Antibody Fv variants against the FKBP-type domain of trigger factor

The surface this antibody Fv covers is a patch of β-strands and neighbouring loops, where hydrophobic side chains lie among charged ones. It belongs to the FKBP-type PPIase domain of trigger factor from Xanthomonas axonopodis pv. citri.

Target sequence: GDLVALETWSQAGDERLPAEGVETGSSVLGSGVMFDQIEKGLEGLTKGEEKTLTVDFPAEWRVPQLAGKTVQVHVKAVEVSEPVLP

Starting design: VH: EVQLVQSGAEVKKPGSSVKVSCKASGGTFRSLESSWVRQAPGQGLEWMGVILLRYGITNYAQKFQGRVTITADESTSTAYMELSSLRSEDTAVYYCARWYELEDGSRVEYWGQGTLVTVSS VL: NFMLTQPHSVSESPGKTVTISCTRSSGSIRDTDVQWYQQRPGSAPTTVIYEDTKRASGVPDRFSGSIDSSSNSASLTISGLKTEDEADYYCQSSDIHELIDVFGGGTKLTVL

The predicted pose of the binder on its target:
Amino acid sequence: GDLVALETWSQAGDERLPAEGVETGSSVLGSGVMFDQIEKGLEGLTKGEEKTLTVDFPAEWRVPQLAGKTVQVHVKAVEVSEPVLP
Amino acid sequence: EVQLVQSGAEVKKPGSSVKVSCKASGGTFRSLESSWVRQAPGQGLEWMGVILLRYGITNYAQKFQGRVTITADESTSTAYMELSSLRSEDTAVYYCARWYELEDGSRVEYWGQGTLVTVSS
Amino acid sequence: NFMLTQPHSVSESPGKTVTISCTRSSGSIRDTDVQWYQQRPGSAPTTVIYEDTKRASGVPDRFSGSIDSSSNSASLTISGLKTEDEADYYCQSSDIHELIDVFGGGTKLTVL
């Protein structure tokens, strides 16, 4: 259930994505609705930890350079927060 | 050609759930994904989530995590969106959309007519 | 994730050209595809442009899409404006590594 703020980048052949810097995102661990490969890879990460995840992107992925490919995705946990309870 | 027909308008009480259907008919194109987008009165389009039909992979906007479930039944070419724990601010027109791949590799997108869901006591 | 910012409204006379901008707040607009949608009052949206520059079937040549990497923006350009072009227009794009889509806030086009 923790909310994890992430920075990500990947290398697809000769092409780094994003070309410069990192992509930012977030994930709620244990939600069960995101890519299993990413969610499982994020388990146990603490603030500042980095990990490389192997991700199989579907053929219809929005980013053509990743579509249908197995890609190494580099992630960094920049914040790990407990869920805000009502 | 291809038509996406959604289930009819619904009036719901706060705290209940709604399940909207979206049936594709016509055409023989390969379906790629089915997505759900809502529009509150006088407001813009708000993405809710998607299912990648070949893989069964789903994801949802963070705002709807835990309240929305998107499913599909390939045998009837029907996608569903279920939203639970309804509140008055969930009053909106709910649209489904589908991307298809044509034989020449090009893509086409169709939108359903929309389903008005009104949440009131 | 990111935001897509569009002007609230634009207006122009019939026969002229208008450009509607769509600026991405973070990440690179170039790294993911941009779609453009038209929504007339009381109607569902319809796709005008997909994959940055491709016109959907039946969309006239006077509609075009473009990407400007230096300003991190996409643009929808409508030349030879007709009164039937009066509508709301939305841009949409995606994250690189997450299955997440984002819509711009929408632009009301008035043809005077």
């Amino acid at each position: 259930g923790d909310l994890v703020a992430l920075e990500t980048w990947s290398q697809a052949g000769d092409e780094r994505l994003p070309a410069e810097g990192v992509e930012t995102g977030s994930s709620v661990l244990g939600s069960g609705v995101m890519f299993d490969q990413i969610e499982k890879g994020l388990e146990g990460l603490t603030k500042g930890e980095e990990k490389t995840l192997t991700v199989d992107f579907p053929a219809e992925w929005r980013v053509p350079q990743l579509a249908g490919k197995t890609v190494q995705v580099h992630v960094k946990a920049v914040e790990v927060s407990e869920p805000v309870l009502p | 050609e291809v038509q996406l027909v959604q289930s009819g308008a619904e009036v719901k009480k706060p705290g209940s759930s709604v399940k909207v259907s979206c049936k594709a008919s016509g055409g023989t194109f390969r379906s790629l994904e089915s997505s759900w987008v809502r529009q509150a009165p006088g407001q813009g389009l708000e993405w809710m989530g998607v299912i990648l039909l070949r893989y069964g992979i789903t994801n949802y906007a963070q705002k709807f995590q835990g309240r929305v479930t998107i499913t599909a039944d390939e045998s009837t070419s029907t996608a569903y969106m279920e939203l639970s724990s309804l509140r008055s601010e969930d009053t909106a027109v709910y649209y489904c959309a589908r991307w298809y791949e044509l034989e020449d590799g090009s893509r086409v997108e169709y939108w359903g007519q929309g389903t008005l869901v009104t949440v009131s006591s | 994730n990111f935001m897509l910012t569009q002007p609230h409204s634009v207006s122009e006379s019939p026969g002229k050209t208008v450009t509607i901008s769509c600026t991405r707040s973070s990440g690179s607009i170039r790294d993911t595809d941009v779609q453009w949608y038209q929504q007339r009052p009381g109607s569902a949206p319809t796709t005008v442009i997909y994959e940055d520059t491709k016109r959907a079937s039946g969309v006239p040549d006077r509609f075009s899409g473009s990407i400007d990497s230096s300003s991190n923006s996409a643009s929808l350009t409508i030349s030879g404006l007709k009164t039937e072009d009066e509508a709301d227009y939305y841009c949409q794009s995606s994250d690189i590594h997450e299955l997440i889509d984002v819509f711009g806030g929408g632009t009301k086009l008035t043809v005077l």

All structures and binding effects here are predicted by computer; none is measured in a laboratory. HC and LC mark the antibody's heavy and light chains, each numbered sequentially, and residues without a chain label belong to the target. Each variant is compared with the parent, the best design so far, and a substitution is carried forward only where stated.

1. What does LC L99G do in CDR-L3? Predicted affinity is about the same. Leucine rests against W61 and R62, whereas glycine only grazes W61. A few polar contacts elsewhere also disappear, yet the interface appears to manage without this side chain.

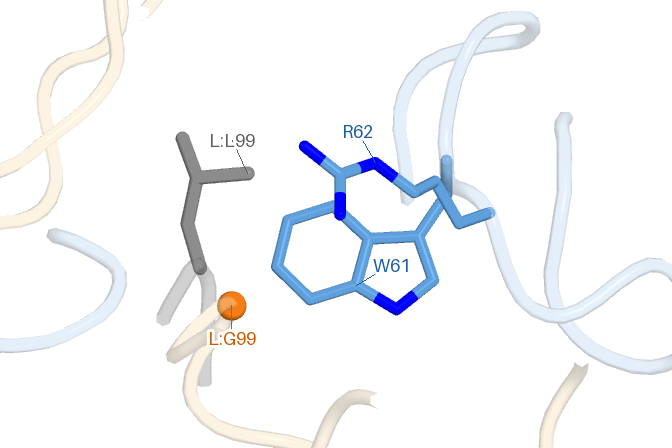
LC L99G beside W61 and R62, with the old side chain gray, the new one orange and target residues blue. Throughout, dashed lines are the polar contacts of just the one model drawn; the text goes by what most predictions agree on, which may be fewer bonds.

2. How does HC R54N, in CDR-H2, affect binding? It is predicted to strengthen it, and this variant becomes the parent. Arginine hardly reaches A59 and E60, while asparagine sits against E60 and hydrogen-bonds to it. HC R30 also gains a salt bridge to E60, and HC R107 a hydrogen bond to its backbone. The shorter side chain may let several loops engage this glutamate.

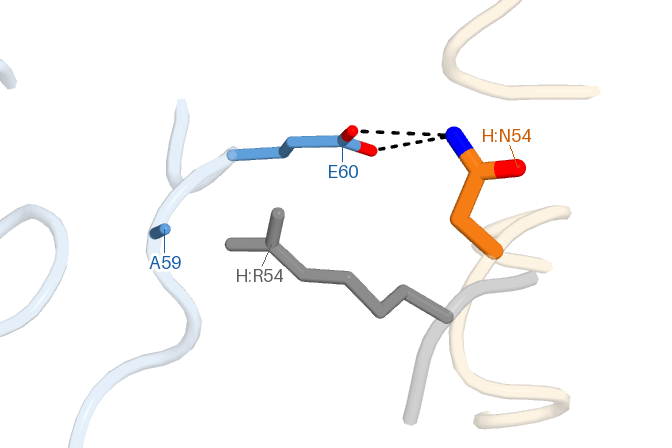
HC R54N with target A59 and E60.

3. What follows from exchanging one ring for another in CDR-L3, with LC H97F? Predicted affinity is much lower. Histidine hydrogen-bonds to T8, S10 and E23 on the target's strands. Phenylalanine touches these residues, along with W9, L66 and V73, but loses those bonds and the one from its backbone to E23. The HC R30 salt bridge goes too. Nonpolar contact seems a poor replacement for the polar network.

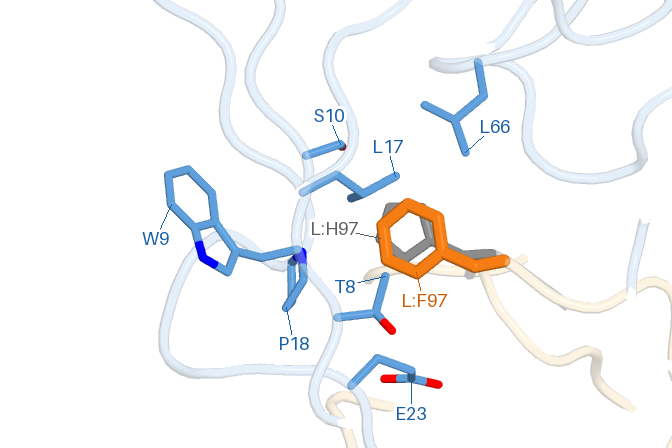
LC H97F with target T8, W9, S10, E23 and L66.

4. Does shortening an acid in CDR-H1, through HC E33D, matter? The variant is far less likely to bind, by the model. Glutamate forms a salt bridge with R62. With aspartate the complex cannot be modelled reliably, so there are no new contacts to inspect. One plausible reason is that the charge needs glutamate's extra methylene to reach the arginine.

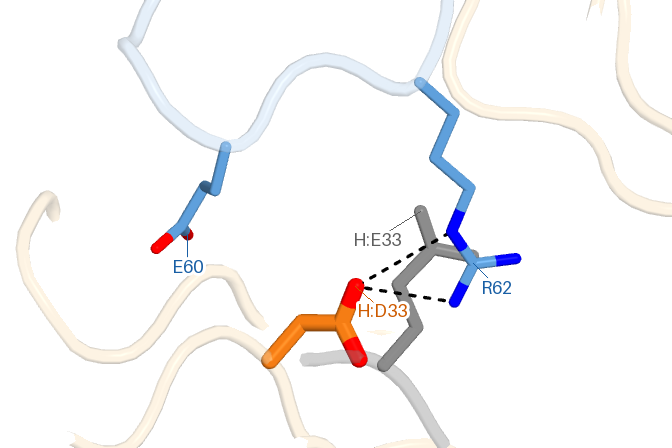
HC E33D with target E60 and R62.

5. How does LC D31Q fare in CDR-L1? It is predicted to weaken binding. Aspartate lies against P18 and hydrogen-bonds to the backbone of A19, while glutamine merely brushes P18 and E23. The longer, neutral side chain probably fits this loop less well.

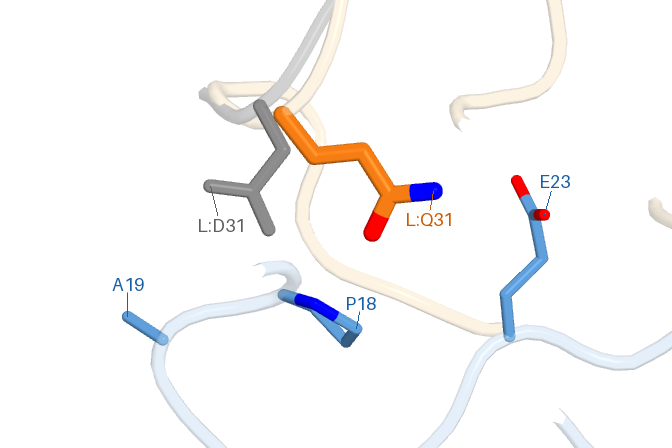
LC D31Q with target P18, A19 and E23.

6. What is the effect of LC D95Y in CDR-L3? Predicted affinity is higher, and the substitution joins HC R54N in the parent. Aspartate places a negative charge next to the equally negative E23. Tyrosine keeps the contact without the charge. Relief of that repulsion likely outweighs the loss of some HC contacts with E60.

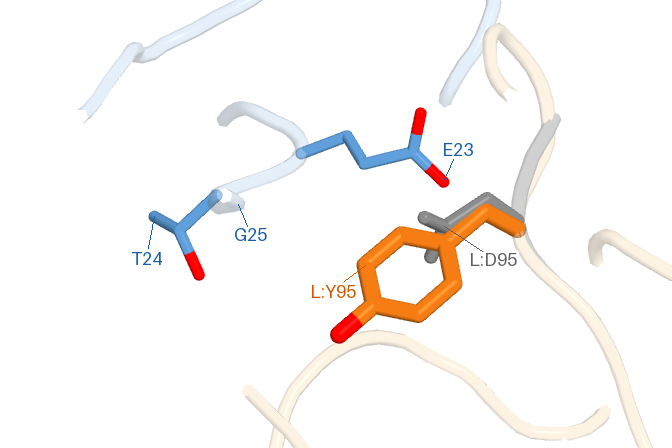
LC D95Y with target E23, T24 and G25.

7. What happens when HC L52I moves a side-chain branch in CDR-H2? Predicted binding hardly changes. Contact shifts from P58 to E60 and W61, and HC I57 takes over at P58, while HC Y55 loses its hydrogen bond to the A59 backbone. The gains and losses appear to cancel.

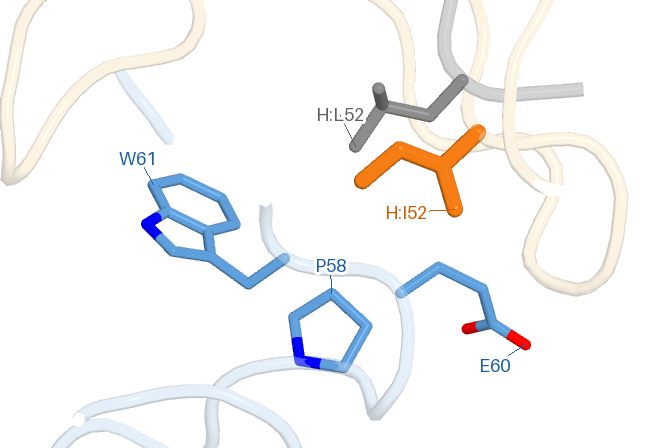
HC L52I with target P58, E60 and W61.

8. And HC I57V, further along that loop? By the model, it is about as likely to bind as the parent. Isoleucine skims V33, M34 and P58, and valine settles against F35. Either branched side chain seems adequate beside these nonpolar residues.

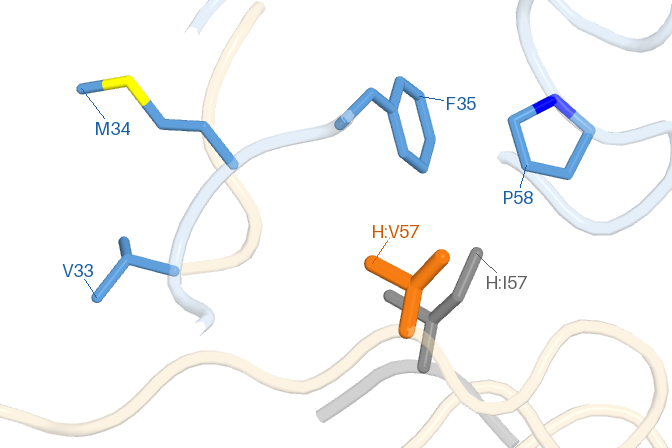
HC I57V with target V33, M34, F35 and P58.

9. How does LC L99I compare with the parent? The two have similar predicted affinity. Leucine here touches M34 and W61, and isoleucine retains only W61. As with glycine, reduced contact at this position carries no evident cost.

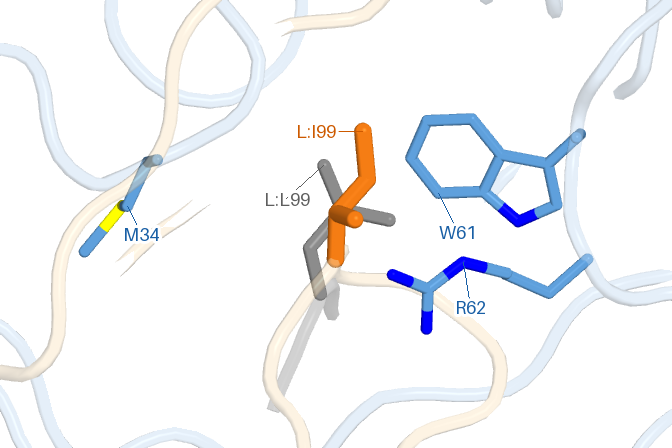
LC L99I with target M34, W61 and R62.

10. What does the amide introduced by LC I96N do in CDR-L3? It is predicted to weaken binding greatly. Backbone hydrogen bonds to E23 and W61 survive, but isoleucine's close fit against L17, P18 and E23 is gone. This suggests that the hydrophobic side chain supplies something the backbone bonds alone cannot.

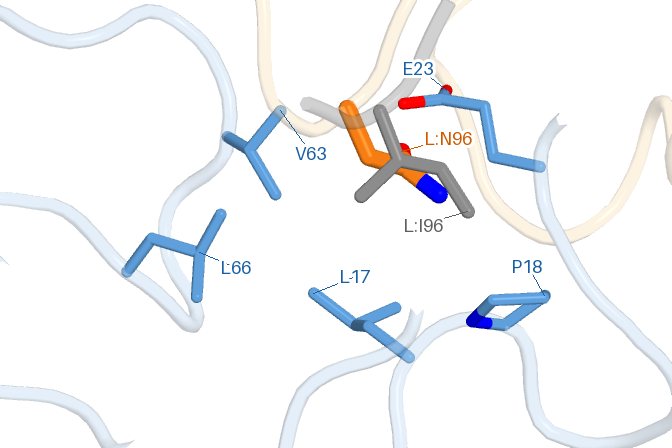
LC I96N with target L17, P18 and E23.

11. Does the larger side chain of LC L99Y make a difference? Predicted affinity stays roughly level. Tyrosine keeps the W61 contact, trades M34 for R62 and hydrogen-bonds to that arginine. An added hydrogen bond need not be a net gain, since its partners must give up bonds to water.

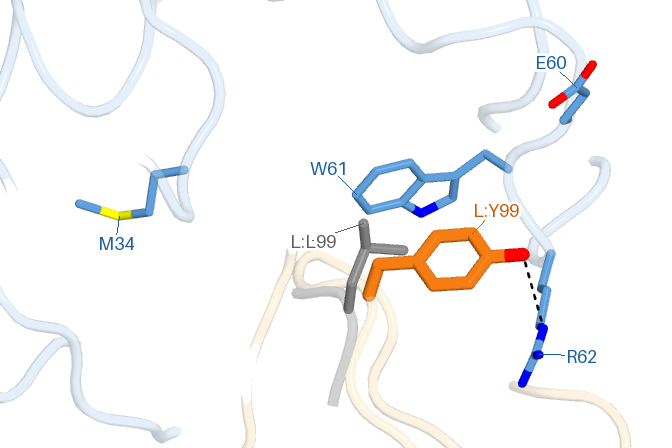
LC L99Y with target M34, W61 and R62.

12. What comes of removing a side chain with LC Y95G? The model finds binding about equally likely. Tyrosine's contact with E23 dwindles to a light touch on E23 and V63, while HC R107 gains hydrogen bonds to the backbone of E60 and W61. These may compensate, but the result also suggests that the earlier gain here comes from removing aspartate.

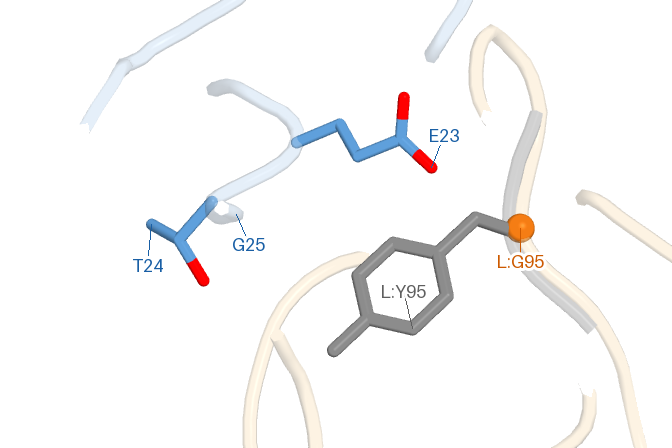
LC Y95G with target E23, T24 and G25.

13. What about a positive charge there, with LC Y95K? Predicted binding is essentially unchanged. Lysine lies along E23, as tyrosine does, and adds a hydrogen bond to the T24 backbone, but forms no salt bridge. Tyrosine, glycine and lysine fare alike, probably because none is acidic.

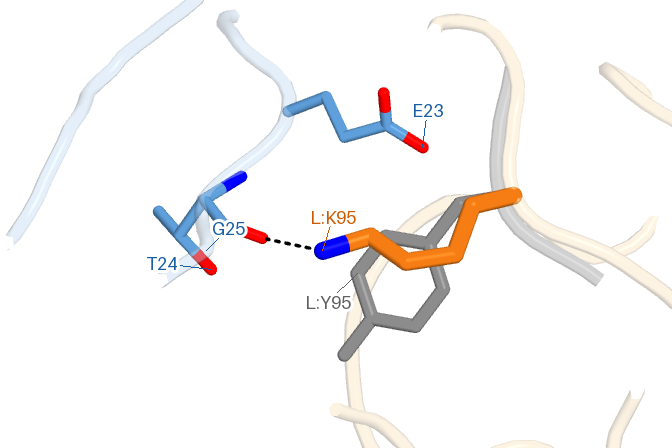
LC Y95K with target E23, T24 and G25.

14. How does the interface respond to LC H97I? Predicted affinity falls sharply. Isoleucine keeps the backbone hydrogen bond to E23 and reaches F57, but gives up histidine's side-chain bonds to S10 and E23 and its fit against T8, W9 and S10. As with phenylalanine, the missing polar bonds are a likely cause.

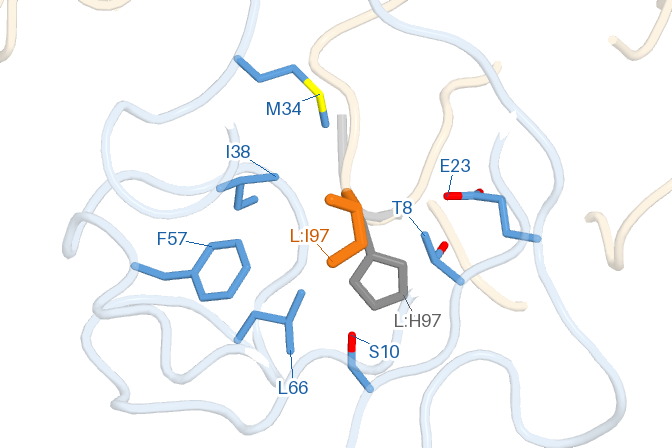
LC H97I with target T8, S10, E23 and F57.

15. What does neutralizing the next CDR-L3 residue, by LC E98Q, do? It has little effect on predicted binding. Glutamate makes only glancing contact with E23, F35 and W61, and glutamine with V33, M34 and W61. Neither seems engaged enough for the charge to matter.

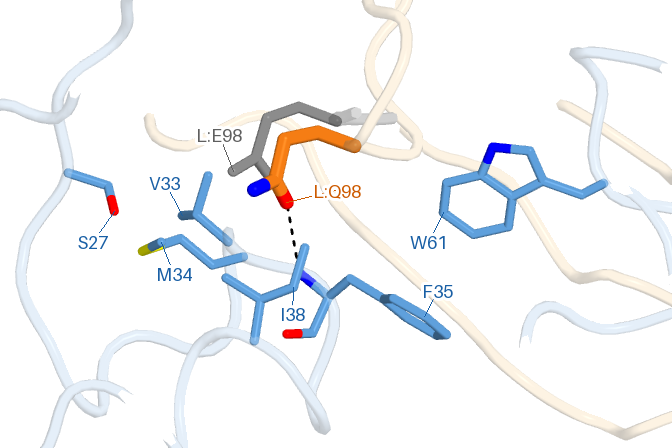
LC E98Q with target V33, M34, F35 and W61.

16. Where does LC I100L, also in CDR-L3, leave predicted affinity? It remains close to the parent's. Isoleucine scarcely meets R62, and leucine has no consistent partner on the target, as one would expect of a peripheral position.

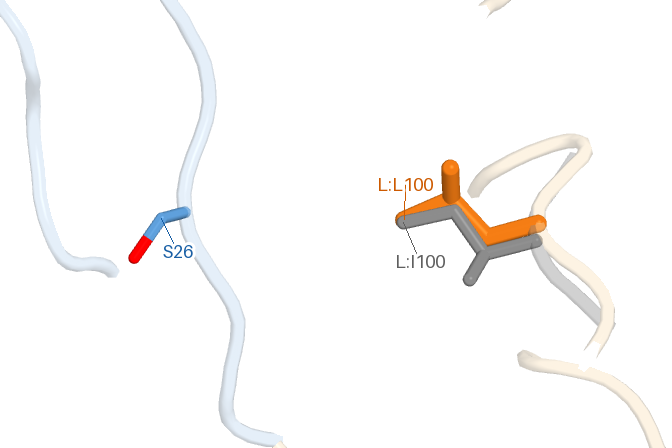
LC I100L with target S26.

17. What is the result of LC H97L? By the model, the variant is much less likely to bind. Leucine contacts T8, I38, F57 and V73 and preserves the backbone bond to E23, but cannot reproduce histidine's side-chain bonds to S10 and E23. Three differently shaped hydrophobic replacements share this deficit, which points to histidine's polar ring.

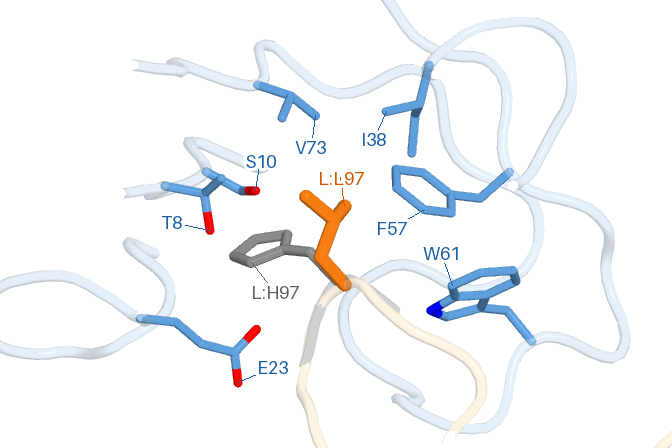
LC H97L with target T8, S10, E23, I38, F57 and V73.

18. How does HC Y55S behave in CDR-H2? It is predicted to strengthen binding and is carried forward. Tyrosine lies over P58 and E60 and hydrogen-bonds to the A59 backbone. Serine instead bonds to E60 through both its hydroxyl and its backbone. Elsewhere, HC L32 meets E60, HC W99 meets R62, and HC R107 bonds to the W61 backbone. A small polar residue may let the HC settle closer to this target loop.

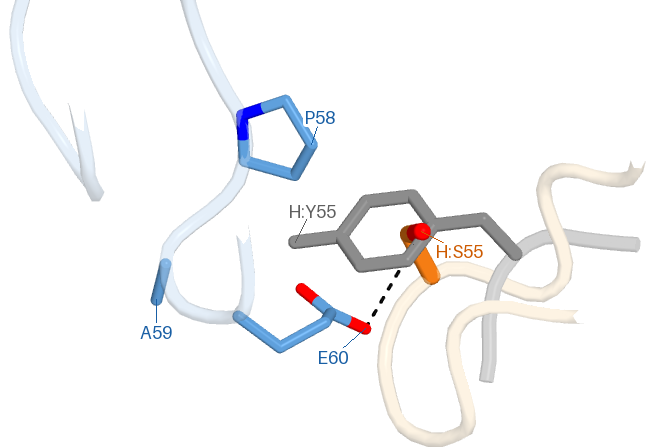
HC Y55S with target P58, A59 and E60.

The best design combines HC R54N, HC Y55S and LC D95Y. Its predicted affinity is much higher than that of the start, and its interface is modelled with confidence.

Final design: VH: EVQLVQSGAEVKKPGSSVKVSCKASGGTFRSLESSWVRQAPGQGLEWMGVILLNSGITNYAQKFQGRVTITADESTSTAYMELSSLRSEDTAVYYCARWYELEDGSRVEYWGQGTLVTVSS VL: NFMLTQPHSVSESPGKTVTISCTRSSGSIRDTDVQWYQQRPGSAPTTVIYEDTKRASGVPDRFSGSIDSSSNSASLTISGLKTEDEADYYCQSSYIHELIDVFGGGTKLTVL

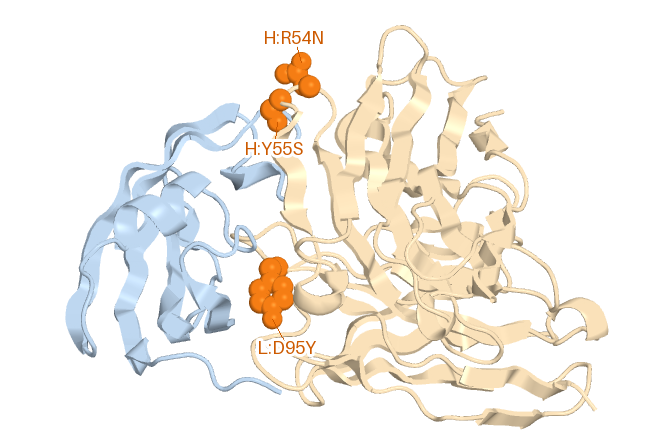
The whole final complex, with the target pale blue, the binder pale orange and the side chains from HC R54N, HC Y55S and LC D95Y as orange spheres.

What does this target want from a binder? On the LC, the predictions favor histidine at position 97, hydrogen-bonded to S10 and E23, and a hydrophobic isoleucine at 96 against L17 and P18. They also prefer aspartate to glutamine at LC 31. On the HC, they favor glutamate at 33 to reach R62, which LC D101 also pairs with, and small polar residues at 54 and 55 that hydrogen-bond to E60.

The model tolerates conservative substitutions at HC 52 and 57 and LC 98 and 100, and a wide range of sizes at LC 95 and 99. The predictions argue against an acid at LC 95 beside E23, a shorter acid at HC 33, a polar amide at LC 96 and hydrophobic replacements for LC H97.